# Substitutions in a nanobody against a bacterial dehydratase

The target is beta-hydroxyacyl-ACP dehydratase from Companilactobacillus, an enzyme of bacterial fatty acid synthesis. The sequence shown may cover just one domain of it.

Target sequence: MTTKPENLIPQRYPFEFIDKFVRVEAGVEASAIKLISINEWFFSQDNPNNLIVPRPFVIEMMAQTGVGAILSLHEGENLNVFFGGIRNAMFFKDIVPGDVLNITVKMKKIKGKVGLGSGIVLRNEVVICKADLIFIIEG

Starting nanobody (VHH): QVQLVESGGGLVQAGGSLRLSCAASGITFRGAVNAWYRQDPGKQRALVARIMMFGTINYDDSVKGRFTISRDNAKNTVHLQMNSLKPEDTAVYYCNAYDEYDDVDYWGQGTQVTVSS

In silico complex, binder last:
């Protein structure tokens, strides 16, 4: 079962860096898919000869996936979830056009207005990026 | 603290079946790669079957078609259905979980499977 990101919490949060959610367990874990097209805007804007996904956008894919897990916990509430930062980011492999990425974020702790999560990005079931993620919950 | 507990081993006649189960505490199998390994005395552990985080399954050639790995994320268990057992399947079988988020392997204590001719 797959769900477009906007269907999870429509009109509240644009999910520009993921194509769809594969699974969302509210406040616990979310998984998403991103297909890397040669036509992605972040290839043509900065360096048209560099066909490697810039690392900040890989982080954003994980961040948006984690936002989905937190927002699904508060469905129907008027809350905002912001990406507050990263720790311990590791990039093992370059990401190029034609790649299909699975992004999954597991929430470690949600305490008050702060969410802490672990994010990983996989290609063909191989982990290619990891990060610890910090989310800020306001409302 | 993570703990894996295997069950379902024992003595069985050749051609028979056994179902191994692995239950976990302290780790959620949904976020893990799960596997069964087996070991003869004095040898290295050998992969029998693996189920990846998103469901891709790999089998050792010697068990393909006879063994089936499955995972029940709701019950936090992993199983190995072993059919058409042969004496050479006799070994200690270990449940393994690999946490992709933390890059850590966890092992059970093992369960003996003995297949008599």

The site lies mostly on beta strands. Here the target offers hydrophobic side chains (I120, L122, V127), small polar ones (S31, N102, T104, S118) and charged ones (R23, E25, E29, K106, K130), along with E125 in a loop. Residues are numbered sequentially along each chain, without an antibody numbering scheme.

The starting nanobody meets this surface with all three binding loops: CDR1 lies by target R23 and E25, CDR2 by E125, and CDR3 across T104, K106 and I120. Each candidate is made from the current lead, the best design so far, and compared with it. All structures and binding effects here are computed rather than measured, so they may be mistaken.

## Candidate 1: R30V

There is reason to expect that R30V makes binding to the target far weaker. Binder R30, in CDR1, lies against target R23 despite their like charges and forms a salt bridge with target E25. Valine is short and uncharged, and the candidate has no reliable placement on the target. Losing arginine's reach, its charge or both may be responsible. The starting design remains the current lead.

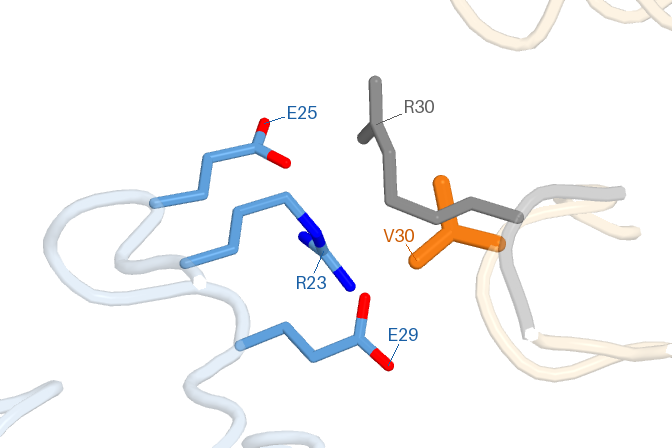
R30V laid onto the earlier design's pose, with the old side chain gray, the new one orange, and target R23, E25 and E29 blue. These views use one predicted model apiece and draw its polar contacts as dashes; the text follows the consensus of the predictions, so the two can differ.

## Candidate 2: Y98R and E100L

The form of the binder with Y98R and E100L is predicted to grip the target more tightly. Both positions are in CDR3. Position 98 makes no consistent contact as either tyrosine or arginine. At position 100, leucine does what glutamate does, resting on target V127 and making a backbone hydrogen bond to target K130.

Leucine is plausibly a better neighbour for valine, since a carboxylate pays a penalty when shielded from water. The pair also makes CDR3 less negative, however, and neither substitution is tested alone. Both are carried forward.

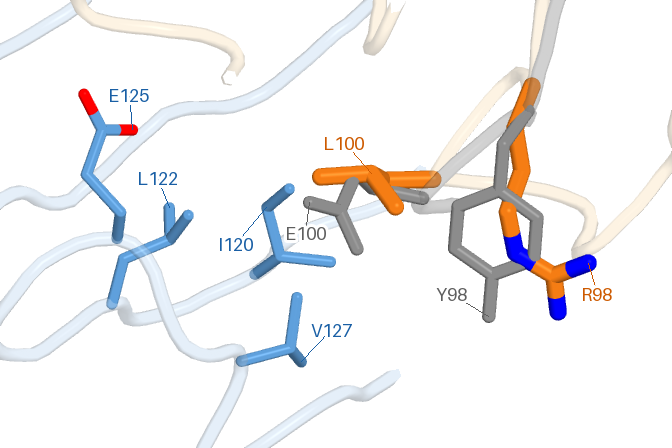
E100L and Y98R, with target I120, L122, E125 and V127.

## Candidate 3: T28I

Should T28I be adopted, the target is expected to be held about equally tightly. Binder T28, in CDR1, has no lasting contact, and isoleucine only grazes target V28. The salt bridge from binder R30 to target E25, absent in the current lead, reappears without evident benefit. The substitution is set aside.

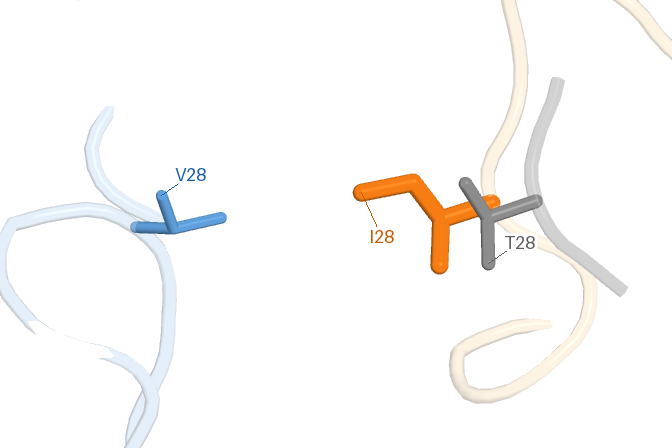
T28I, with target V28.

## Candidate 4: R30L and Y101D

Predicted binding with R30L and Y101D worsens sharply. In the current lead, binder R30 lies against target R23. Binder Y101, in CDR3, hydrogen bonds to target E29 and T104 and nestles among T104, V105, K106, S118 and I120.

The candidate yields no trustworthy bound structure. Aspartate removes the broad ring and could bring a negative charge near target E29, while leucine again removes the arginine at position 30. Either could account for the loss, and neither is kept.

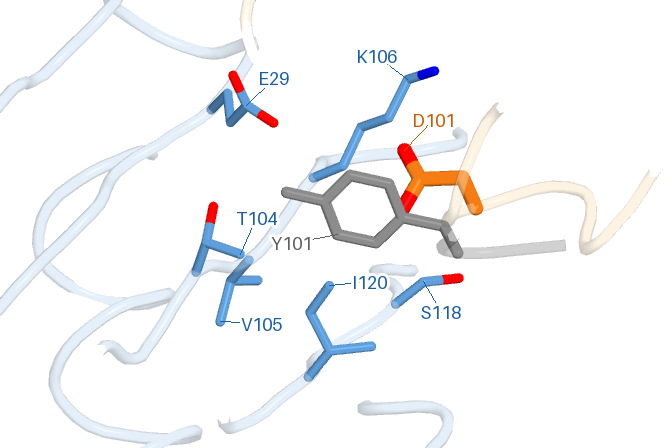
Y101D laid onto the earlier design's pose, with target E29, T104, K106 and I120.

## Candidate 5: D102N

Variant D102N behaves in the prediction as a severely compromised binder. Binder D102, in CDR3, has no stable contact with the target, yet swapping its carboxylate for a similarly sized amide leaves the binding arrangement uncertain. The contacts do not explain this. Aspartate might support the loop's shape or supply a useful longer-range charge, and it stays.

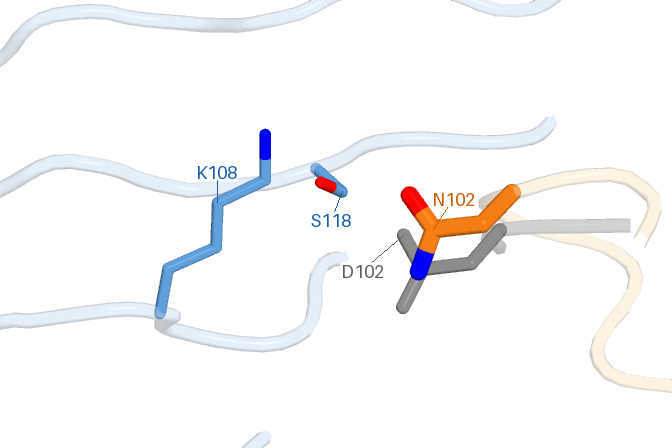
D102N, with target K108 and S118.

## Candidate 6: M53I and L100S

Against the current lead, M53I with L100S is predicted to be much weaker. Binder M53, in CDR2, leans on target T104 and L122 and makes a backbone hydrogen bond to E125. Binder L100 covers target V127 and has its backbone bond to K130.

No dependable complex emerges with the substitutions. Isoleucine branches close to the backbone and may fit poorly where flexible methionine sits, while serine gives up most of leucine's nonpolar surface. Their effects cannot be separated, and both are dropped.

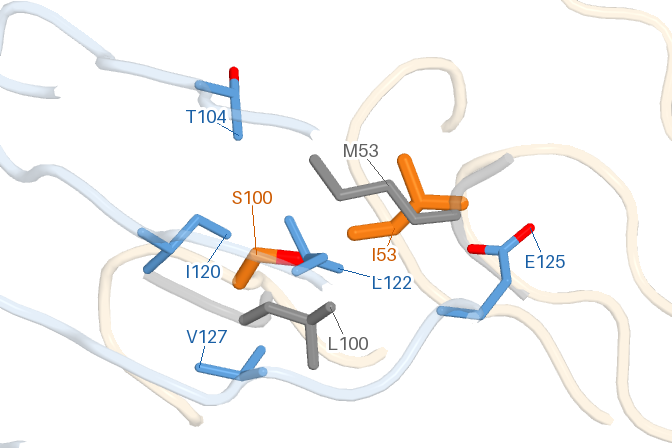
M53I and L100S laid onto the earlier design's pose, with target T104, L122, E125 and V127.

## Candidate 7: G55D

There is reason to expect that G55D makes binding stronger. This CDR2 position makes a backbone hydrogen bond to target E125 both before and after. Elsewhere, binder F54 gains contact with target S31, and binder R30 regains its salt bridge to target E25.

An aspartate so near a glutamate might seem unwelcome, but the bond here involves the backbone, and the new side chain need not face the target's charge. Aspartate often suits tight turns and is less flexible than glycine, so it may steady the loop. G55D is carried forward.

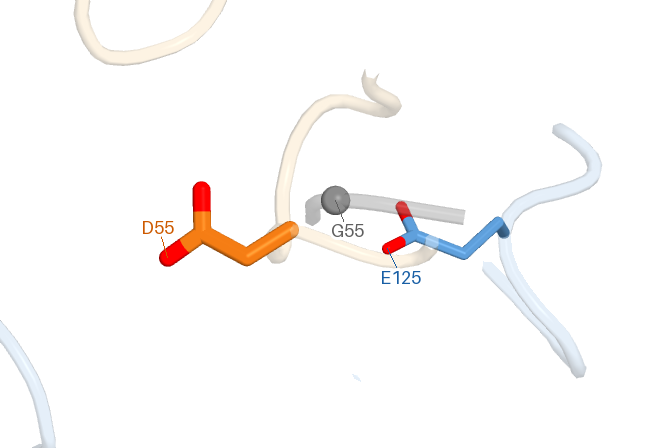
G55D, with target E125.

## Candidate 8: T28I

The T28I form of the binder, now including D55, is modelled to grip the target about as tightly as the current lead. Threonine has no regular partner on the target, and isoleucine this time just brushes target E25. So slight a touch apparently adds little, and T28 stays.

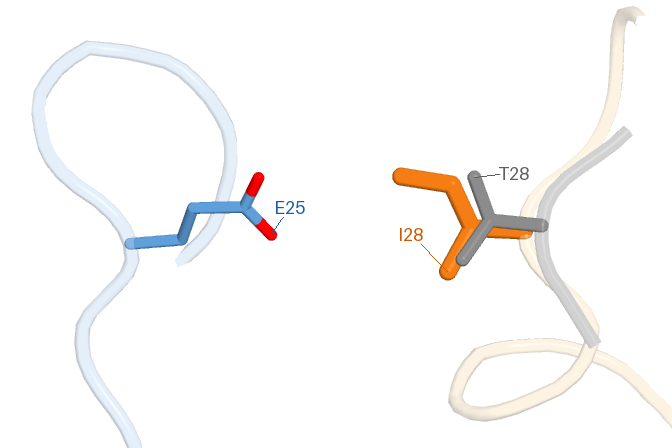
T28I, with target E25.

## Candidate 9: V104I

Should V104I be adopted, the predicted hold on the target stays about the same. Binder position 104, late in CDR3, makes no sustained contact with either side chain. An extra methylene group preserves the hydrophobic, branched character and seems to reach nothing new on the target. The current lead is unchanged.

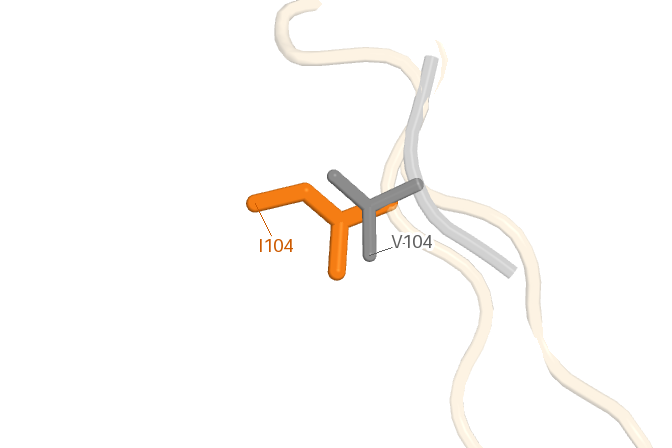
V104I, with no target residue close enough to be drawn.

## Candidate 10: F54V

Computed binding with F54V worsens greatly. Binder F54, in CDR2, sits against target S31, N102, L122 and E125, and also makes a backbone hydrogen bond to E125. With valine, the nanobody cannot be placed with confidence. Valine is hydrophobic too, which suggests that the size or flat shape of the ring is needed to span this patch. F54 is retained.

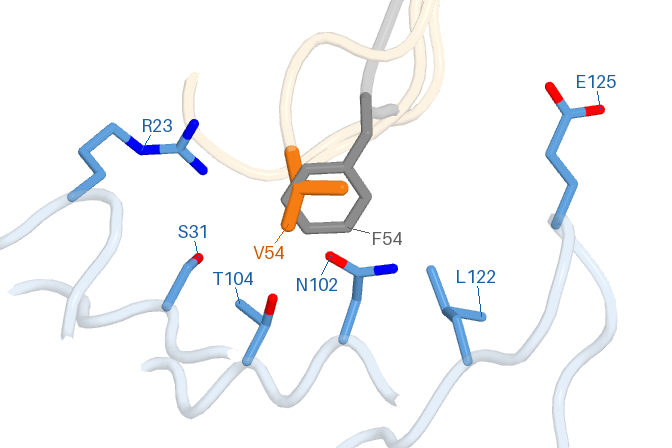
F54V, with target S31, N102, L122 and E125.

## Candidate 11: F29L

Variant F29L is predicted to behave as an improved binder. Neither side chain at this CDR1 position contacts the target consistently. Some contacts even disappear: binder R30 loses its salt bridge to target E25, and binder M53 no longer rests on target I120 and L122.

The contacts therefore do not explain the gain. Position 29 often points into a nanobody's own core, so leucine might change how the loops sit. The result also suggests that the E25 salt bridge is dispensable. F29L joins the current lead.

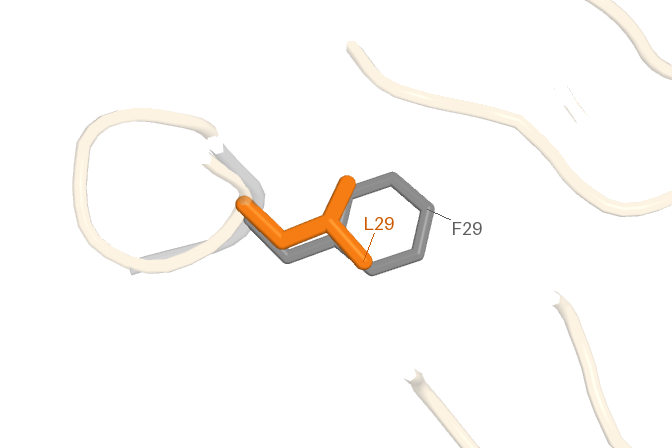
F29L, with no target residue near enough to appear.

## Candidate 12: M52L and Y101N

Compared with the current lead, M52L with Y101N is far weaker in the prediction. Binder M52, in CDR2, lies against target E125. Binder Y101 has its hydrogen bonds to target E29 and T104, its broad contact across the strands, and here a backbone bond to K130.

The candidate has no well-defined position on the target. Asparagine can form hydrogen bonds but lacks tyrosine's reach and surface, a plausible cause, although M52L may contribute. Neither is adopted.

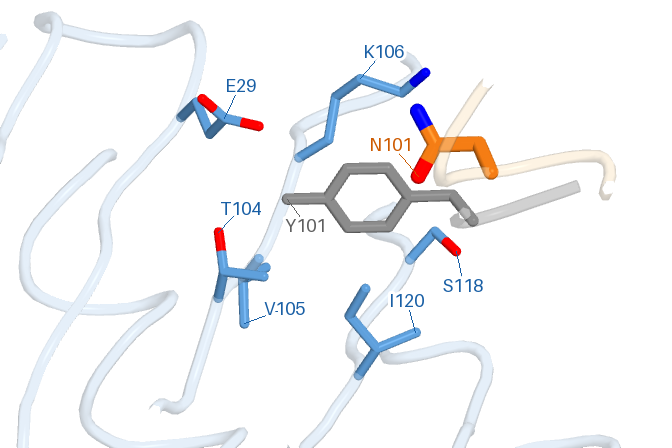
Y101N laid onto the earlier design's pose, with target E29, T104, K106 and I120.

## Candidate 13: T56I and D99Y

There is reason to expect that T56I and D99Y together make binding far weaker. Binder T56, in CDR2, touches target E125 and hydrogen bonds to it through both backbone and side chain. Binder D99, in CDR3, forms a salt bridge with target K106.

Isoleucine has no hydroxyl and tyrosine no negative charge, so each removes a matched polar partner, and no convincing complex results. Which loss matters more is unknown. Both original residues stay.

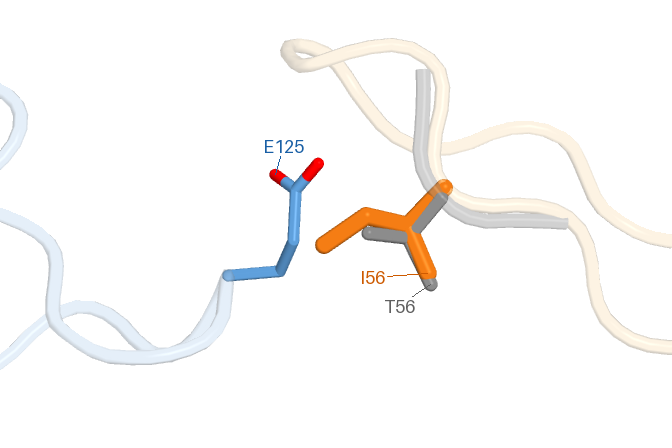
T56I laid onto the earlier design's pose, with target E125.

## Candidate 14: Y101D and D103S

The form with Y101D and D103S is expected to grip the target much less tightly. Binder Y101 spreads across target T104, K106, I120 and their neighbours, whereas binder D103, also in CDR3, only skims target K130. The candidate's placement is unresolved. Losing the ring seems the likelier cause, but D102N shows that an aspartate with little contact can matter in this loop. Neither substitution is kept.

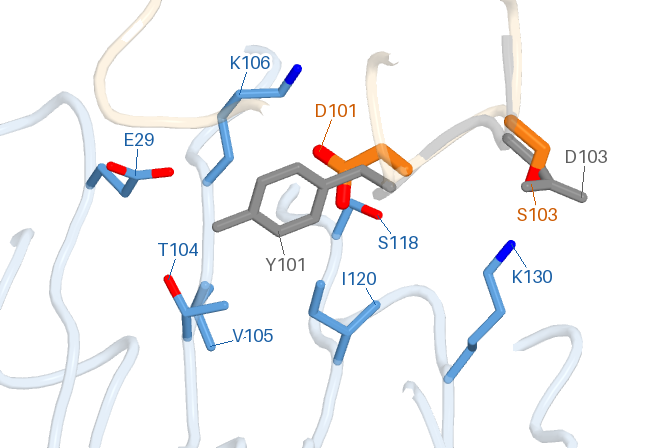
Y101D and D103S laid onto the earlier design's pose, with target E29, T104, K106, I120 and K130.

## Candidate 15: T28I

Should T28I be adopted now, the target is predicted to be held more tightly. Where threonine has no persistent contact, isoleucine lightly touches both target E25 and V28, which is thin evidence for explaining a gain.

The binder differs from candidate 8 only by the adjacent F29L, so leucine may position CDR1 in a way that lets isoleucine help. A substitution's value can depend on its neighbours. T28I is carried forward.

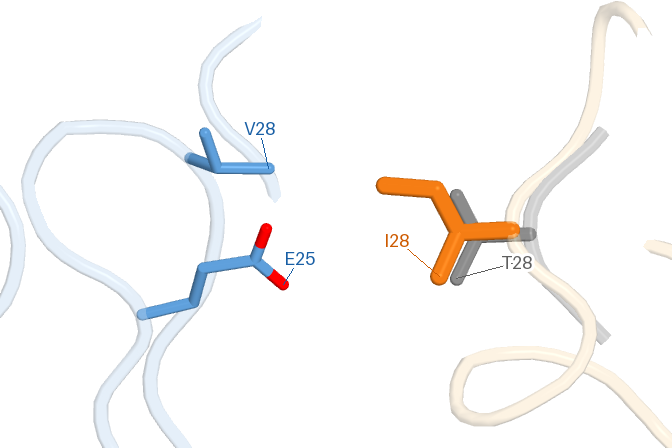
T28I, with target E25 and V28.

## Candidate 16: M53V and Y101N

Modelled binding with M53V and Y101N worsens severely. In the current lead, binder M53 and Y101 both rest on target T104, with M53 making a backbone bond to target E125 and Y101 hydrogen bonding to target E29 and T104. Shortening both may strip contact from the middle of the site, and no reliable bound arrangement remains. Neither can be blamed alone, and both are discarded.

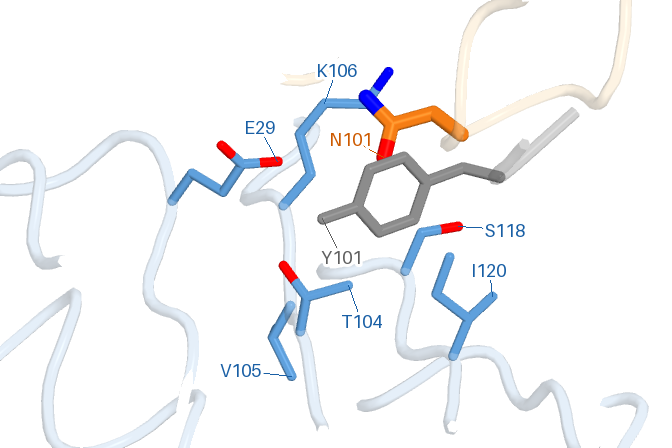
Y101N laid onto the earlier design's pose, with target E29, T104, S118 and I120.

## Candidate 17: F54S

Variant F54S is computed to be a badly compromised binder. Binder F54 now covers target S31, N102, T104, L122 and E125, and with serine the nanobody has no clear seat on the target. A small polar residue thus fares as poorly as valine does, pointing to the missing ring as the shared cause. F54 stays.

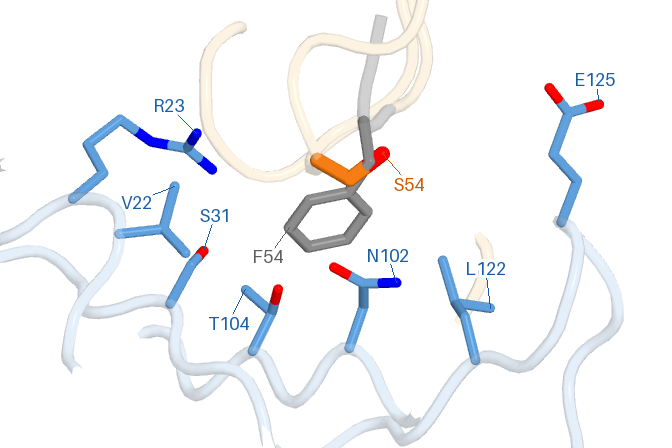
F54S, with target S31, N102, T104, L122 and E125.

## Candidate 18: Y101L

Set against the current lead, Y101L is predicted to be far weaker. Leucine keeps some hydrophobic bulk, but it cannot make tyrosine's hydrogen bonds to target E29 and T104 or offer a flat ring to target K106 and I120. Its binding geometry is uncertain.

Because this substitution comes alone, it shows that replacing Y101 is enough for a large predicted loss. It does not separate the roles of ring and hydroxyl. Y101 is retained.

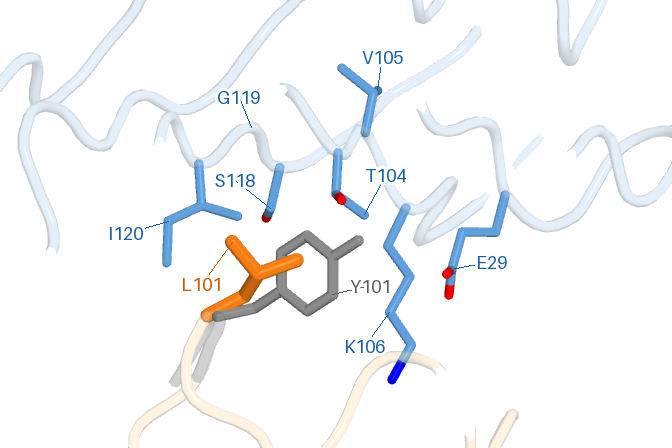
Y101L, with target E29, T104, K106, S118 and I120.

## The final design

The best design overall is candidate 15, carrying T28I, F29L, G55D, Y98R and E100L. It is predicted to bind far better than the starting nanobody, and its interface is modelled with confidence.

Final sequence: QVQLVESGGGLVQAGGSLRLSCAASGIILRGAVNAWYRQDPGKQRALVARIMMFDTINYDDSVKGRFTISRDNAKNTVHLQMNSLKPEDTAVYYCNARDLYDDVDYWGQGTQVTVSS

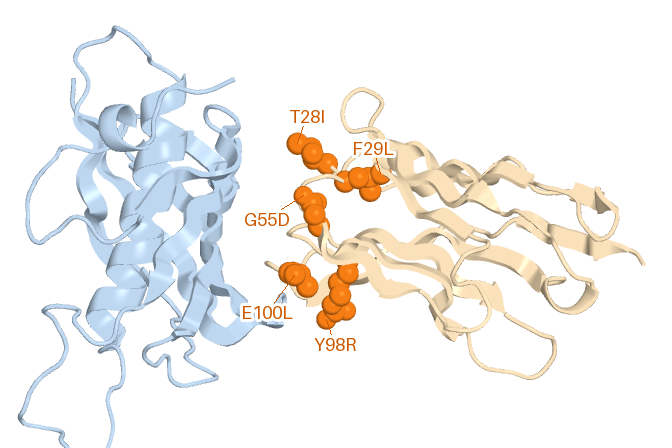
The whole final complex, with the target pale blue, the binder pale orange, and side chains that differ from the start as orange spheres.

## What this target wants from a binder

The predictions favor aromatic side chains at the heart of the interface. Binder F54 spans the patch around target L122, while binder Y101 combines broad contact across the strands with hydrogen bonds to target E29 and T104. Around them, CDR2 holds target E125 through backbone bonds at positions 53 to 56 and the hydroxyl of T56. In CDR3, acidic D99 and D103 pair with target K106 and K130, and nonpolar L100 meets target V127. The preferences for binder M52, M53, T56, R98, D99, L100 and D103 are less certain, since these positions are changed only in pairs.

At the edges, the predictions favor aspartate at binder position 55 and, in CDR1, leucine at 29, isoleucine at 28 alongside it, and a long arginine at 30. They argue against smaller, nonaromatic residues at 54 or 101, a short hydrophobic residue at 30, and replacing binder D102 with asparagine. A position with little visible contact can still matter, so contacts alone are an incomplete guide to what is safe to change.